# Nanobody replacements at the surface of a virion structural protein

The target was a virion structural protein, or possibly one domain of it.

Target sequence: MAERYRRFVKSIPAATATTVYTAPDDGETSPGAAESVIIGFLVASTSTEAGEVTVEHTNYYDGTTIKIMDTIPLPADTSVDLIPGKLVLQHANNNAETPALTGDILKITSSKTCDVFISVVERV

Starting nanobody sequence: QVQLVESGGGLVQAGGSLRLSCAASGYTSSITVIGWFRQAPGKEREGVAAMFSSDGHALYADSVKGRFTISRDKGKNTVYLQMDSLKPEDTATYYCAADTSYNIEPDDNQWGQGTQVTVSS

Backbone model:
């Protein structure tokens, strides 16, 4: 089992649900789920007015989507660490109920434009 | 898998109002966020308003906040955009769009055909 550290950056348009991370397929047909651990989730406001952000998680297996961070204040001209702990996302490993999902998905919707920086450890 | 049909566009004088409608059909239970985008000639498409399907919470772009209101009729899977105090700058093609549990990328959204809104001075 190998681990790799990755980072992702993305600009988030206002009022637009935006995918910020999709856990990759592990590329194997054998059992043994691989996972990703989000170890940093920074959001930087690019707006002069306060806004809000919501983070949704989609389960790769059945497509179930829930809010994991709901209506979190995003102060103007600042950065916020949205996930102060660790968040585990599963990779697809075989018999997903939903078509074409490679793994769990994180999406963010913001009332203001913002930039997102995500640090992740992927266990492949 | 989700089909969206917009209606309600037209020509209106500045200061006037319009109400746009978006009828959703197909696999509507997969919709997680539904909302409105607009595109003026020569400009990129921009988000205008979004609503979470789970609780109906709404978000607005700064340019329309306080003037536009997104709402829904749960029984008919219809989403509305009430546009008040219209300005010539609001002239654009307006699109209804839905994000679903199965959209992996931002541009995977299901889109309607668009409805034209023209605001004269």
């Amino acid at each position: 089992m190998a681990e790799r550290y990755r980072r992702f950056v993305k600009s988030i348009p206002a009022a637009t649900a935006t995918t910020v991370y999709t856990a990759p397929d592990d590329g194997e047909t054998s059992p043994g789920a691989a996972e990703s651990v989000i170890i940093g989730f920074l959001v930087a406001s690019t707006s002069t007015e306060a806004g809000e952000v919501t983070v949704e998680h989609t389960n790769y297996y059945d497509g179930t989507t829930i809010k994991i961070m709901d209506t979190i204040p995003l102060p103007a001209d600042t950065s916020v660490d949205l996930i102060p702990g660790k968040l585990v996302l599963q990779h697809a490993n075989n018999n997903a109920e939903t078509p074409a999902l490679t793994g769990d998905i994180l999406k963010i919707t913001s009332s203001k434009t913002c930039d997102v920086f995500i640090s992740v450890v992927e266990r492949v | 898998q989700v089909q969206l049909v917009e209606s309600g566009g037209g020509l209106v004088q500045a200061g006037g109002s319009l109400r746009l409608s978006c009828a959703a059909s197909g696999y509507t239970s997969s919709i997680t966020v539904i909302g409105w985008f607009r595109q003026a000639p020569g400009k990129e498409r921009e988000g205008v308003a979004a609503m979470f399907s789970s609780d109906g919470h709404a978000l607005y772009a700064d340019s329309v906040k306080g003037r536009f209101t997104i709402s829904r009729d749960k029984g008919k899977n219809t989403v509305y955009l009430q546009m008040d105090s219209l300005k010539p700058e609001d002239t654009a093609t307006y699109y209804c769009a839905a994000d679903t549990s199965y959209n992996i990328e931002p541009d995977d959204n299901q889109w309607g055909q668009g409805t034209q809104v023209t605001v004269s001075s």

The site spanned several strands and their adjoining loops. On the strands, target threonines T19, T54, T65 and T109 lay among the charged E52, E56, K67 and K107, while the loops contributed A15, T16, A17, G63, L101 and K112. The starting binder met this surface mainly through CDR2 and CDR3, with additional contacts from CDR1 and the framework. Numbering is sequential along each chain and follows no antibody scheme.

All structures and binding changes described here came from computational modelling of the interface, and none was measured. Each trial was built on the best design so far, called the incumbent, and compared with it.

## Trial 1: D55S

The CDR2 replacement D55S was predicted to be severely damaging. Binder D55 had formed a salt bridge with target K67, despite lying near the like-charged target D70. With serine, the nanobody could not be placed reliably on the target. Attraction to the lysine apparently mattered more than any repulsion from the neighbouring acid.

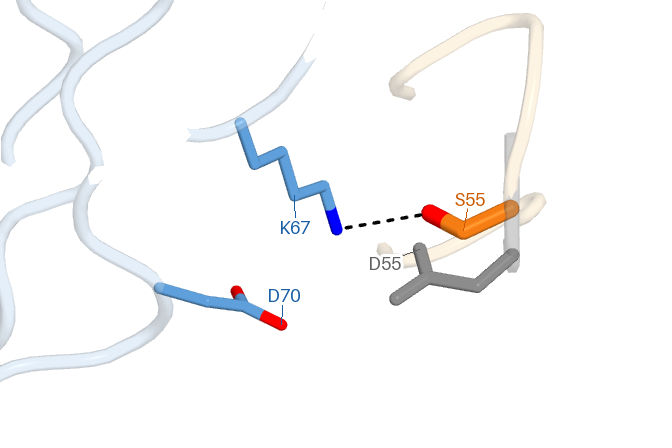
D55S beside target K67 and D70, with the old side chain in gray, the new one in orange and target residues in blue. In every panel, a dashed line is a polar contact in that particular model; the text goes by what most predictions agree on, which may be fewer bonds.

## Trial 2: T32S/L59H/D99L

Together, T32S/L59H/D99L were predicted to be highly damaging. Binder T32 in CDR1 had touched target T65, L59 in CDR2 had rested against target E52, T109 and S111, and D99 in CDR3 had paired with target K107. No dependable binding arrangement emerged. Losing the salt bridge was a plausible cause, but the three effects could not be separated.

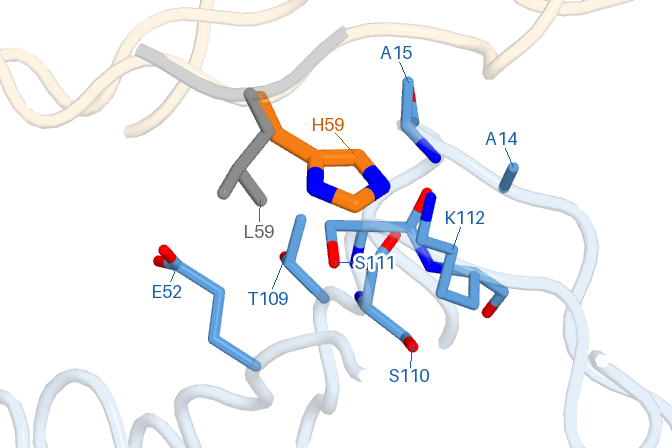
L59H overlaid on the earlier design's pose, near target A15, E52, T109 and S111.

## Trial 3: T32Y/D55H/I104W

The prediction for T32Y/D55H/I104W was strongly damaging. The combination removed the acid facing target K67 and introduced large rings at binder position 32, beside target T65, and at CDR3 position 104, where isoleucine had leaned on target L101. The resulting pose was too uncertain to distinguish crowding from loss of charge.

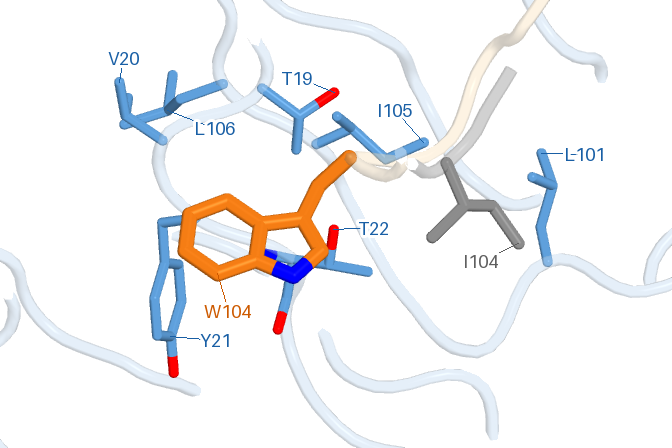
I104W superimposed on the earlier design's pose, with target T19, Y21, L101 and I105.

## Trial 4: F52H/Y102A/P106I

F52H/Y102A/P106I was computed to be severely damaging. Binder F52 in CDR2 had covered target T54, E56, K67 and T109. In CDR3, Y102 had contacted target G63 and T98, while P106 only grazed the surface. The variant had no trustworthy pose. Reduced aromatic packing or a loop loosened by losing proline could each have contributed.

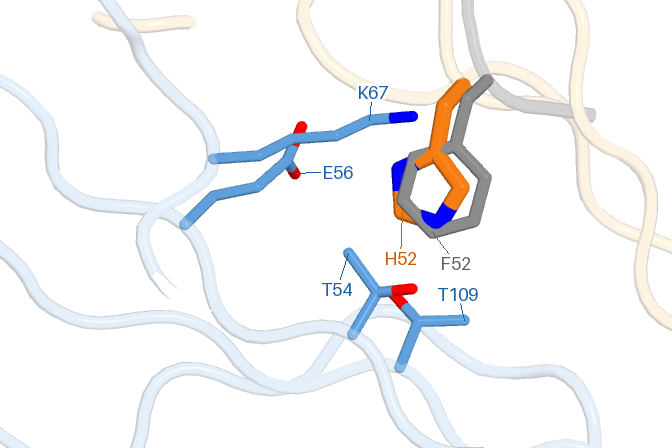
F52H among target T54, E56, K67 and T109.

## Trial 5: D55S/S101T/Y102N

Modelling rated D55S/S101T/Y102N as highly damaging. Binder S101 in CDR3 had hydrogen-bonded to target T65 and the backbone of target G63, with binder Y102 packed alongside. No reliable complex was obtained. Because D55S alone had already had that effect, the trial said little about the added branch at 101 or the lost ring at 102.

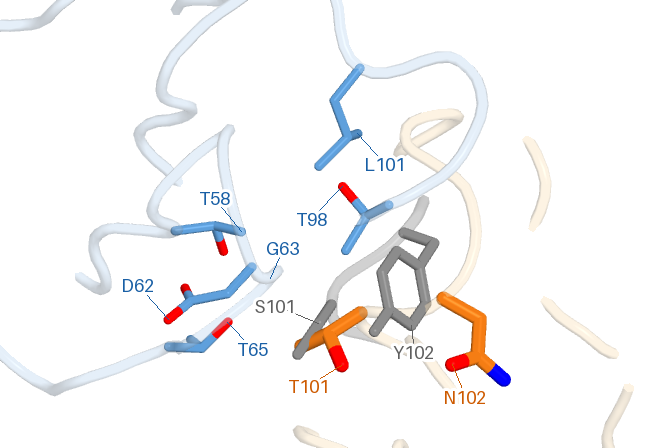
S101T and Y102N laid onto the earlier design's pose, near target G63, T65, T98 and L101.

## Trial 6: S54E

S54E, in CDR2, was predicted to be damaging. Serine had only brushed target K67, and glutamate did the same without forming a salt bridge. Elsewhere, binder S101 lost its hydrogen bond to target T65, though the contacts offered no clear explanation of the outcome. The starting design remained the incumbent.

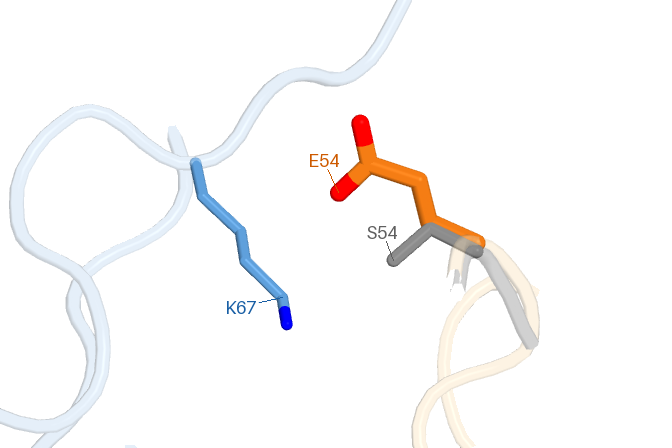
S54E next to target K67.

## Trial 7: L59V

L59V, in CDR2, was predicted to be advantageous. Leucine had lain against target E52, T109 and S111, whereas valine kept E52 and S111 and exchanged T109 for target A15. The shorter, beta-branched side chain may have fitted more comfortably here, with the alanine methyl group as a nonpolar partner. L59V was carried forward.

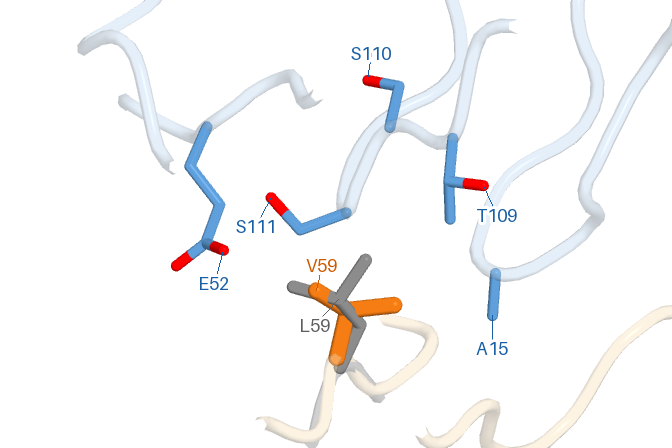
L59V with target A15, E52, T109 and S111.

## Trial 8: S101P/E105G/N109K

The CDR3 combination S101P/E105G/N109K came out as advantageous in the prediction. Proline gave up serine's hydrogen bond to the backbone of target G63 but nestled against both G63 and target T58. Binder K109 hydrogen-bonded to the backbone of target A17, where asparagine had made no lasting contact. Binder position 105 had no consistent partner before or after.

Neighbouring contacts changed too. Binder D108 gained a hydrogen bond to target T19, and binder T100 lost its backbone hydrogen bond to target K107. Binder D99 kept its salt bridge but no longer packed against target A17 and K107. Rigid proline and flexible glycine may have reshaped the loop, although no single replacement could be credited. All three joined L59V in the incumbent.

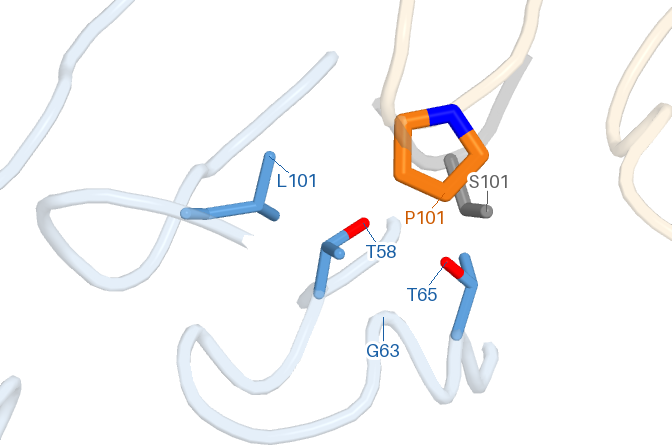
S101P beside target T58, G63, T65 and L101.

## Trial 9: D55E

D55E was predicted to be strongly damaging. Glutamate preserved the charge but lost the salt bridge to target K67 and found no other stable partner. Binder V59 also lost contact with target E52, and binder Y102 lost a hydrogen bond to the backbone of target D62. Taken with D55S, this suggested that the position needed both the charge and the short reach of aspartate.

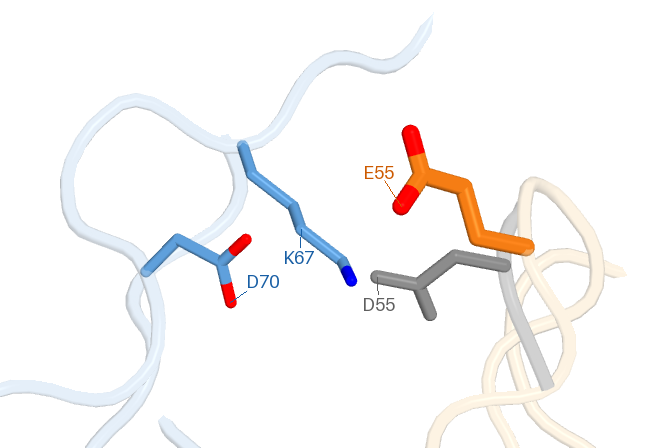
D55E near target K67 and D70.

## Trial 10: F52Y

The computed effect of F52Y was severely damaging. Tyrosine retained the contacts with target T54, E56, K67 and T109 and added a hydrogen bond to T109, while binder Y102 lost its bond to the target D62 backbone. These changes did not readily explain so large a penalty. Shielding the hydroxyl from water may have cost more than its new bond returned.

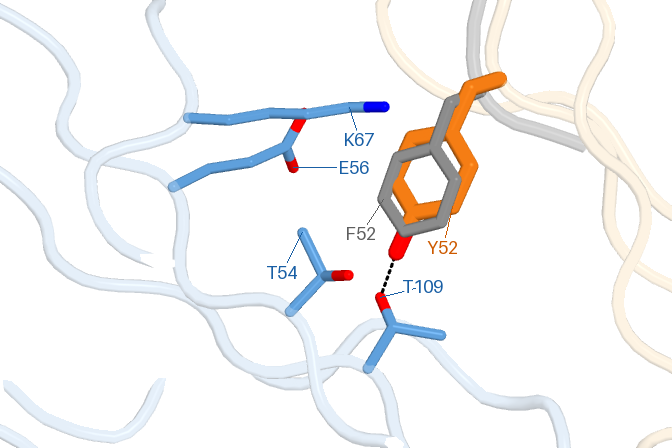
F52Y against target T54, E56, K67 and T109.

## Trial 11: D108G

D108G, in CDR3, was predicted to be tolerated, leaving binding essentially unchanged. The aspartate's hydrogen bond to target T19 disappeared, and glycine made only glancing contact with target K107. That bond therefore seemed dispensable, perhaps because water could satisfy the threonine equally well. The incumbent kept D108.

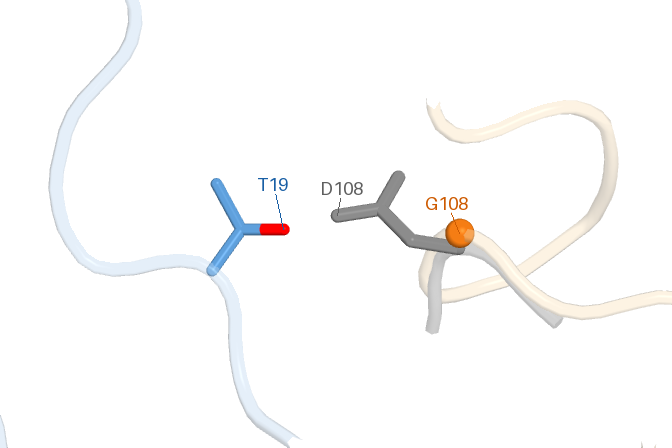
D108G beside target T19.

## Trial 12: F52W

Modelling found F52W damaging. Tryptophan still touched target T54, K67 and T109 but lost target E56. The larger ring system thus reached less of the patch, suggesting a poorer match in shape, although the penalty was milder than with tyrosine.

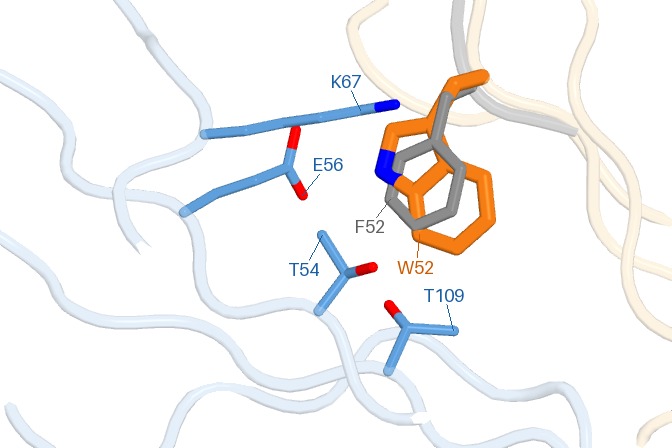
F52W with target T54, E56, K67 and T109.

## Trial 13: F52M/Y102W/N103V

In combination, F52M/Y102W/N103V were predicted to be highly damaging. Methionine lacked phenylalanine's contact with target K67. Tryptophan at 102 lost the hydrogen bond to the target D62 backbone, and its packing shifted from target A100 and L101 to G63, T98 and L101. Neither residue at binder position 103 engaged the target consistently.

Binder V59 also traded target A15 and E52 for T109, and binder D99 regained packing against target K107. The sensitivity of position 52 made methionine a suspect, but its effect was not isolated.

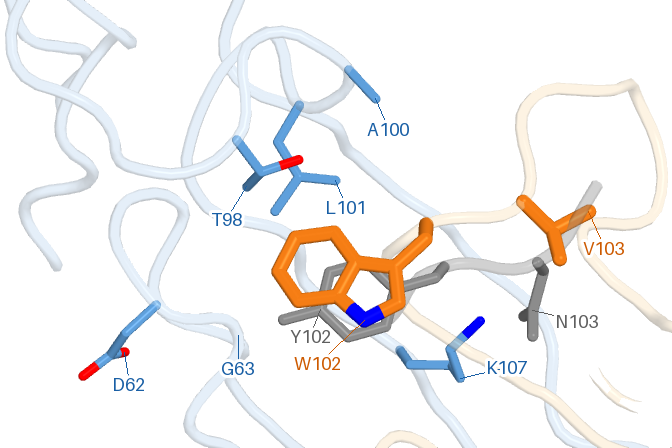
Y102W and N103V near target D62, G63, T98, A100 and L101.

## Trial 14: V33F

For V33F, in CDR1, the predicted effect was severely damaging. Phenylalanine kept valine's contact with target A17 and extended to target T109. However, binder V59 parted from target E52, and binder Y102 and D108 lost their hydrogen bonds. The ring may have made room for itself by disturbing both of the other CDRs.

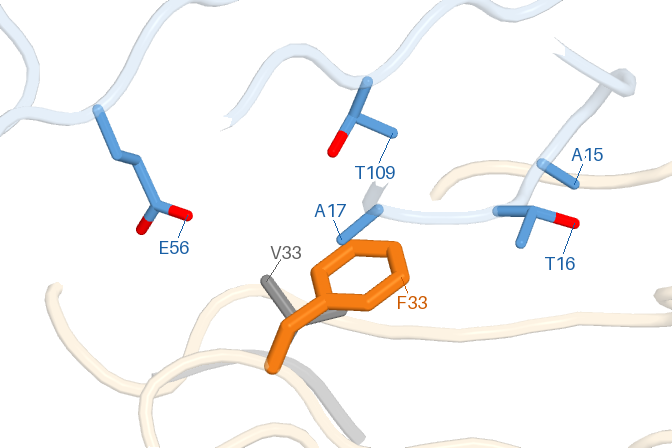
V33F among target A15, T16, A17, E56 and T109.

## Trial 15: D99T

D99T was computed to be strongly damaging. Neutral threonine could not reproduce the aspartate's salt bridge with target K107, and the nanobody's placement became uncertain. This single replacement pointed to the charge pair as an anchor, consistent with the earlier combination containing D99L.

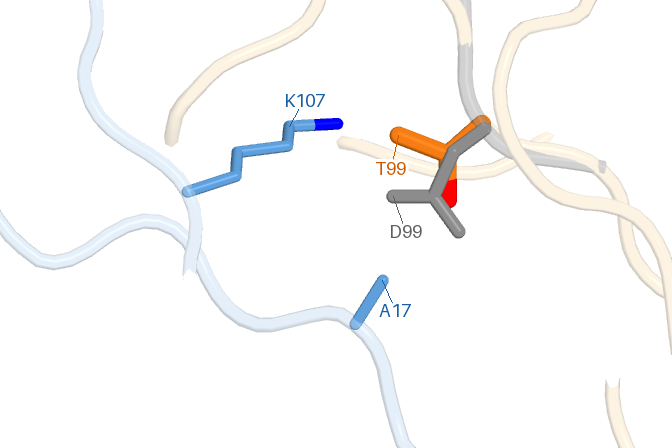
D99T overlaid on the earlier design's pose, beside target A17 and K107.

## Trial 16: F52V

The prediction marked F52V as highly damaging. Phenylalanine had spanned target T54, E56, K67 and T109, but valine yielded no credible pose. Although hydrophobic, it was probably too small to cover the threonine methyl groups and the aliphatic stems of the charged residues.

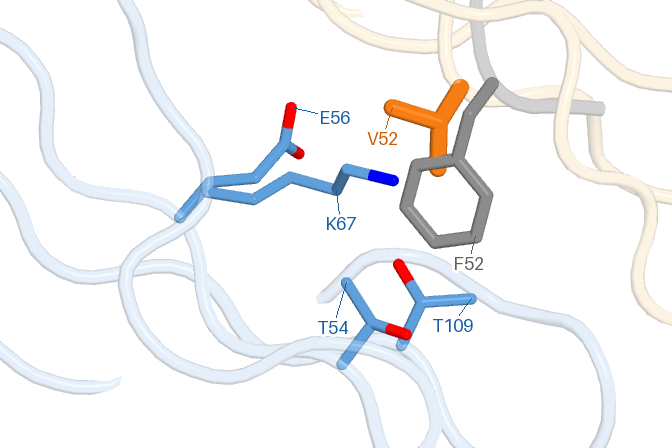
F52V facing target T54, E56, K67 and T109.

## Trial 17: F52E

F52E was predicted to be severely damaging. Glutamate could in principle have paired with target K67, but no well-defined complex emerged. Removing the ring while placing an acid near target E56 probably sacrificed packing and added repulsion.

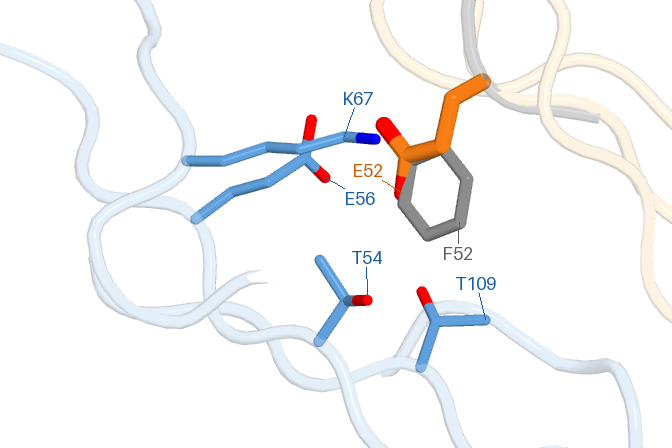
F52E alongside target T54, E56, K67 and T109.

## The design carrying L59V/S101P/E105G/N109K

The best design overall was the incumbent established in trial 8. Its predicted binding was far better than that of the starting nanobody, and its interface was modelled with confidence.

Final nanobody sequence: QVQLVESGGGLVQAGGSLRLSCAASGYTSSITVIGWFRQAPGKEREGVAAMFSSDGHAVYADSVKGRFTISRDKGKNTVYLQMDSLKPEDTATYYCAADTPYNIGPDDKQWGQGTQVTVSS

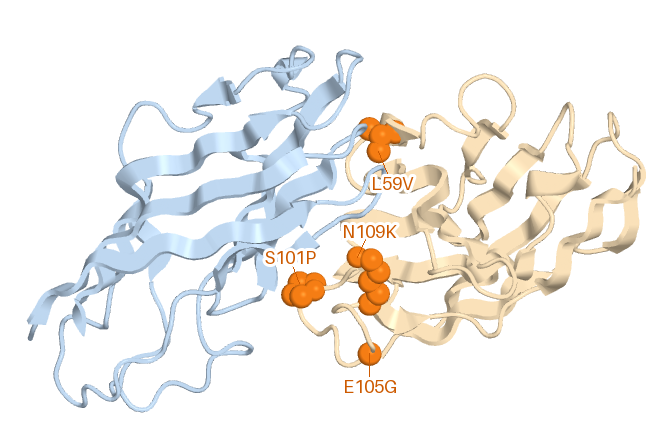
The whole final complex, with the target in pale blue, the binder in pale orange and the L59V/S101P/E105G/N109K side chains as orange spheres.

## What the predictions favored against this target

Three binder positions appeared to carry the interface. The predictions favored phenylalanine at 52, lying across target T54, E56, K67 and T109, and aspartates at 55 and 99, paired with target K67 and K107 respectively. Every variant that altered one of these was predicted to be damaging, including the conservative F52Y and D55E.

Around that core, compact nonpolar side chains were preferred: valine at binder position 33, against target A17, and valine at 59, against target A15, E52 and S111. In CDR3, the predictions favored P101, G105 and K109 as a set, with the proline against target T58 and G63 and the lysine reaching the target A17 backbone. Binder position 108 tolerated glycine.

The predictions argued against neutralizing either anchoring aspartate, lengthening the one at 55, adding an acid at 54, placing a bulky ring at 33, or changing the size or polarity of the ring at 52. Extra contacts at 33 and 52 came with losses elsewhere and weaker predicted binding, so the favored side chains were those that fitted while leaving the core packing and both anchoring salt bridges undisturbed.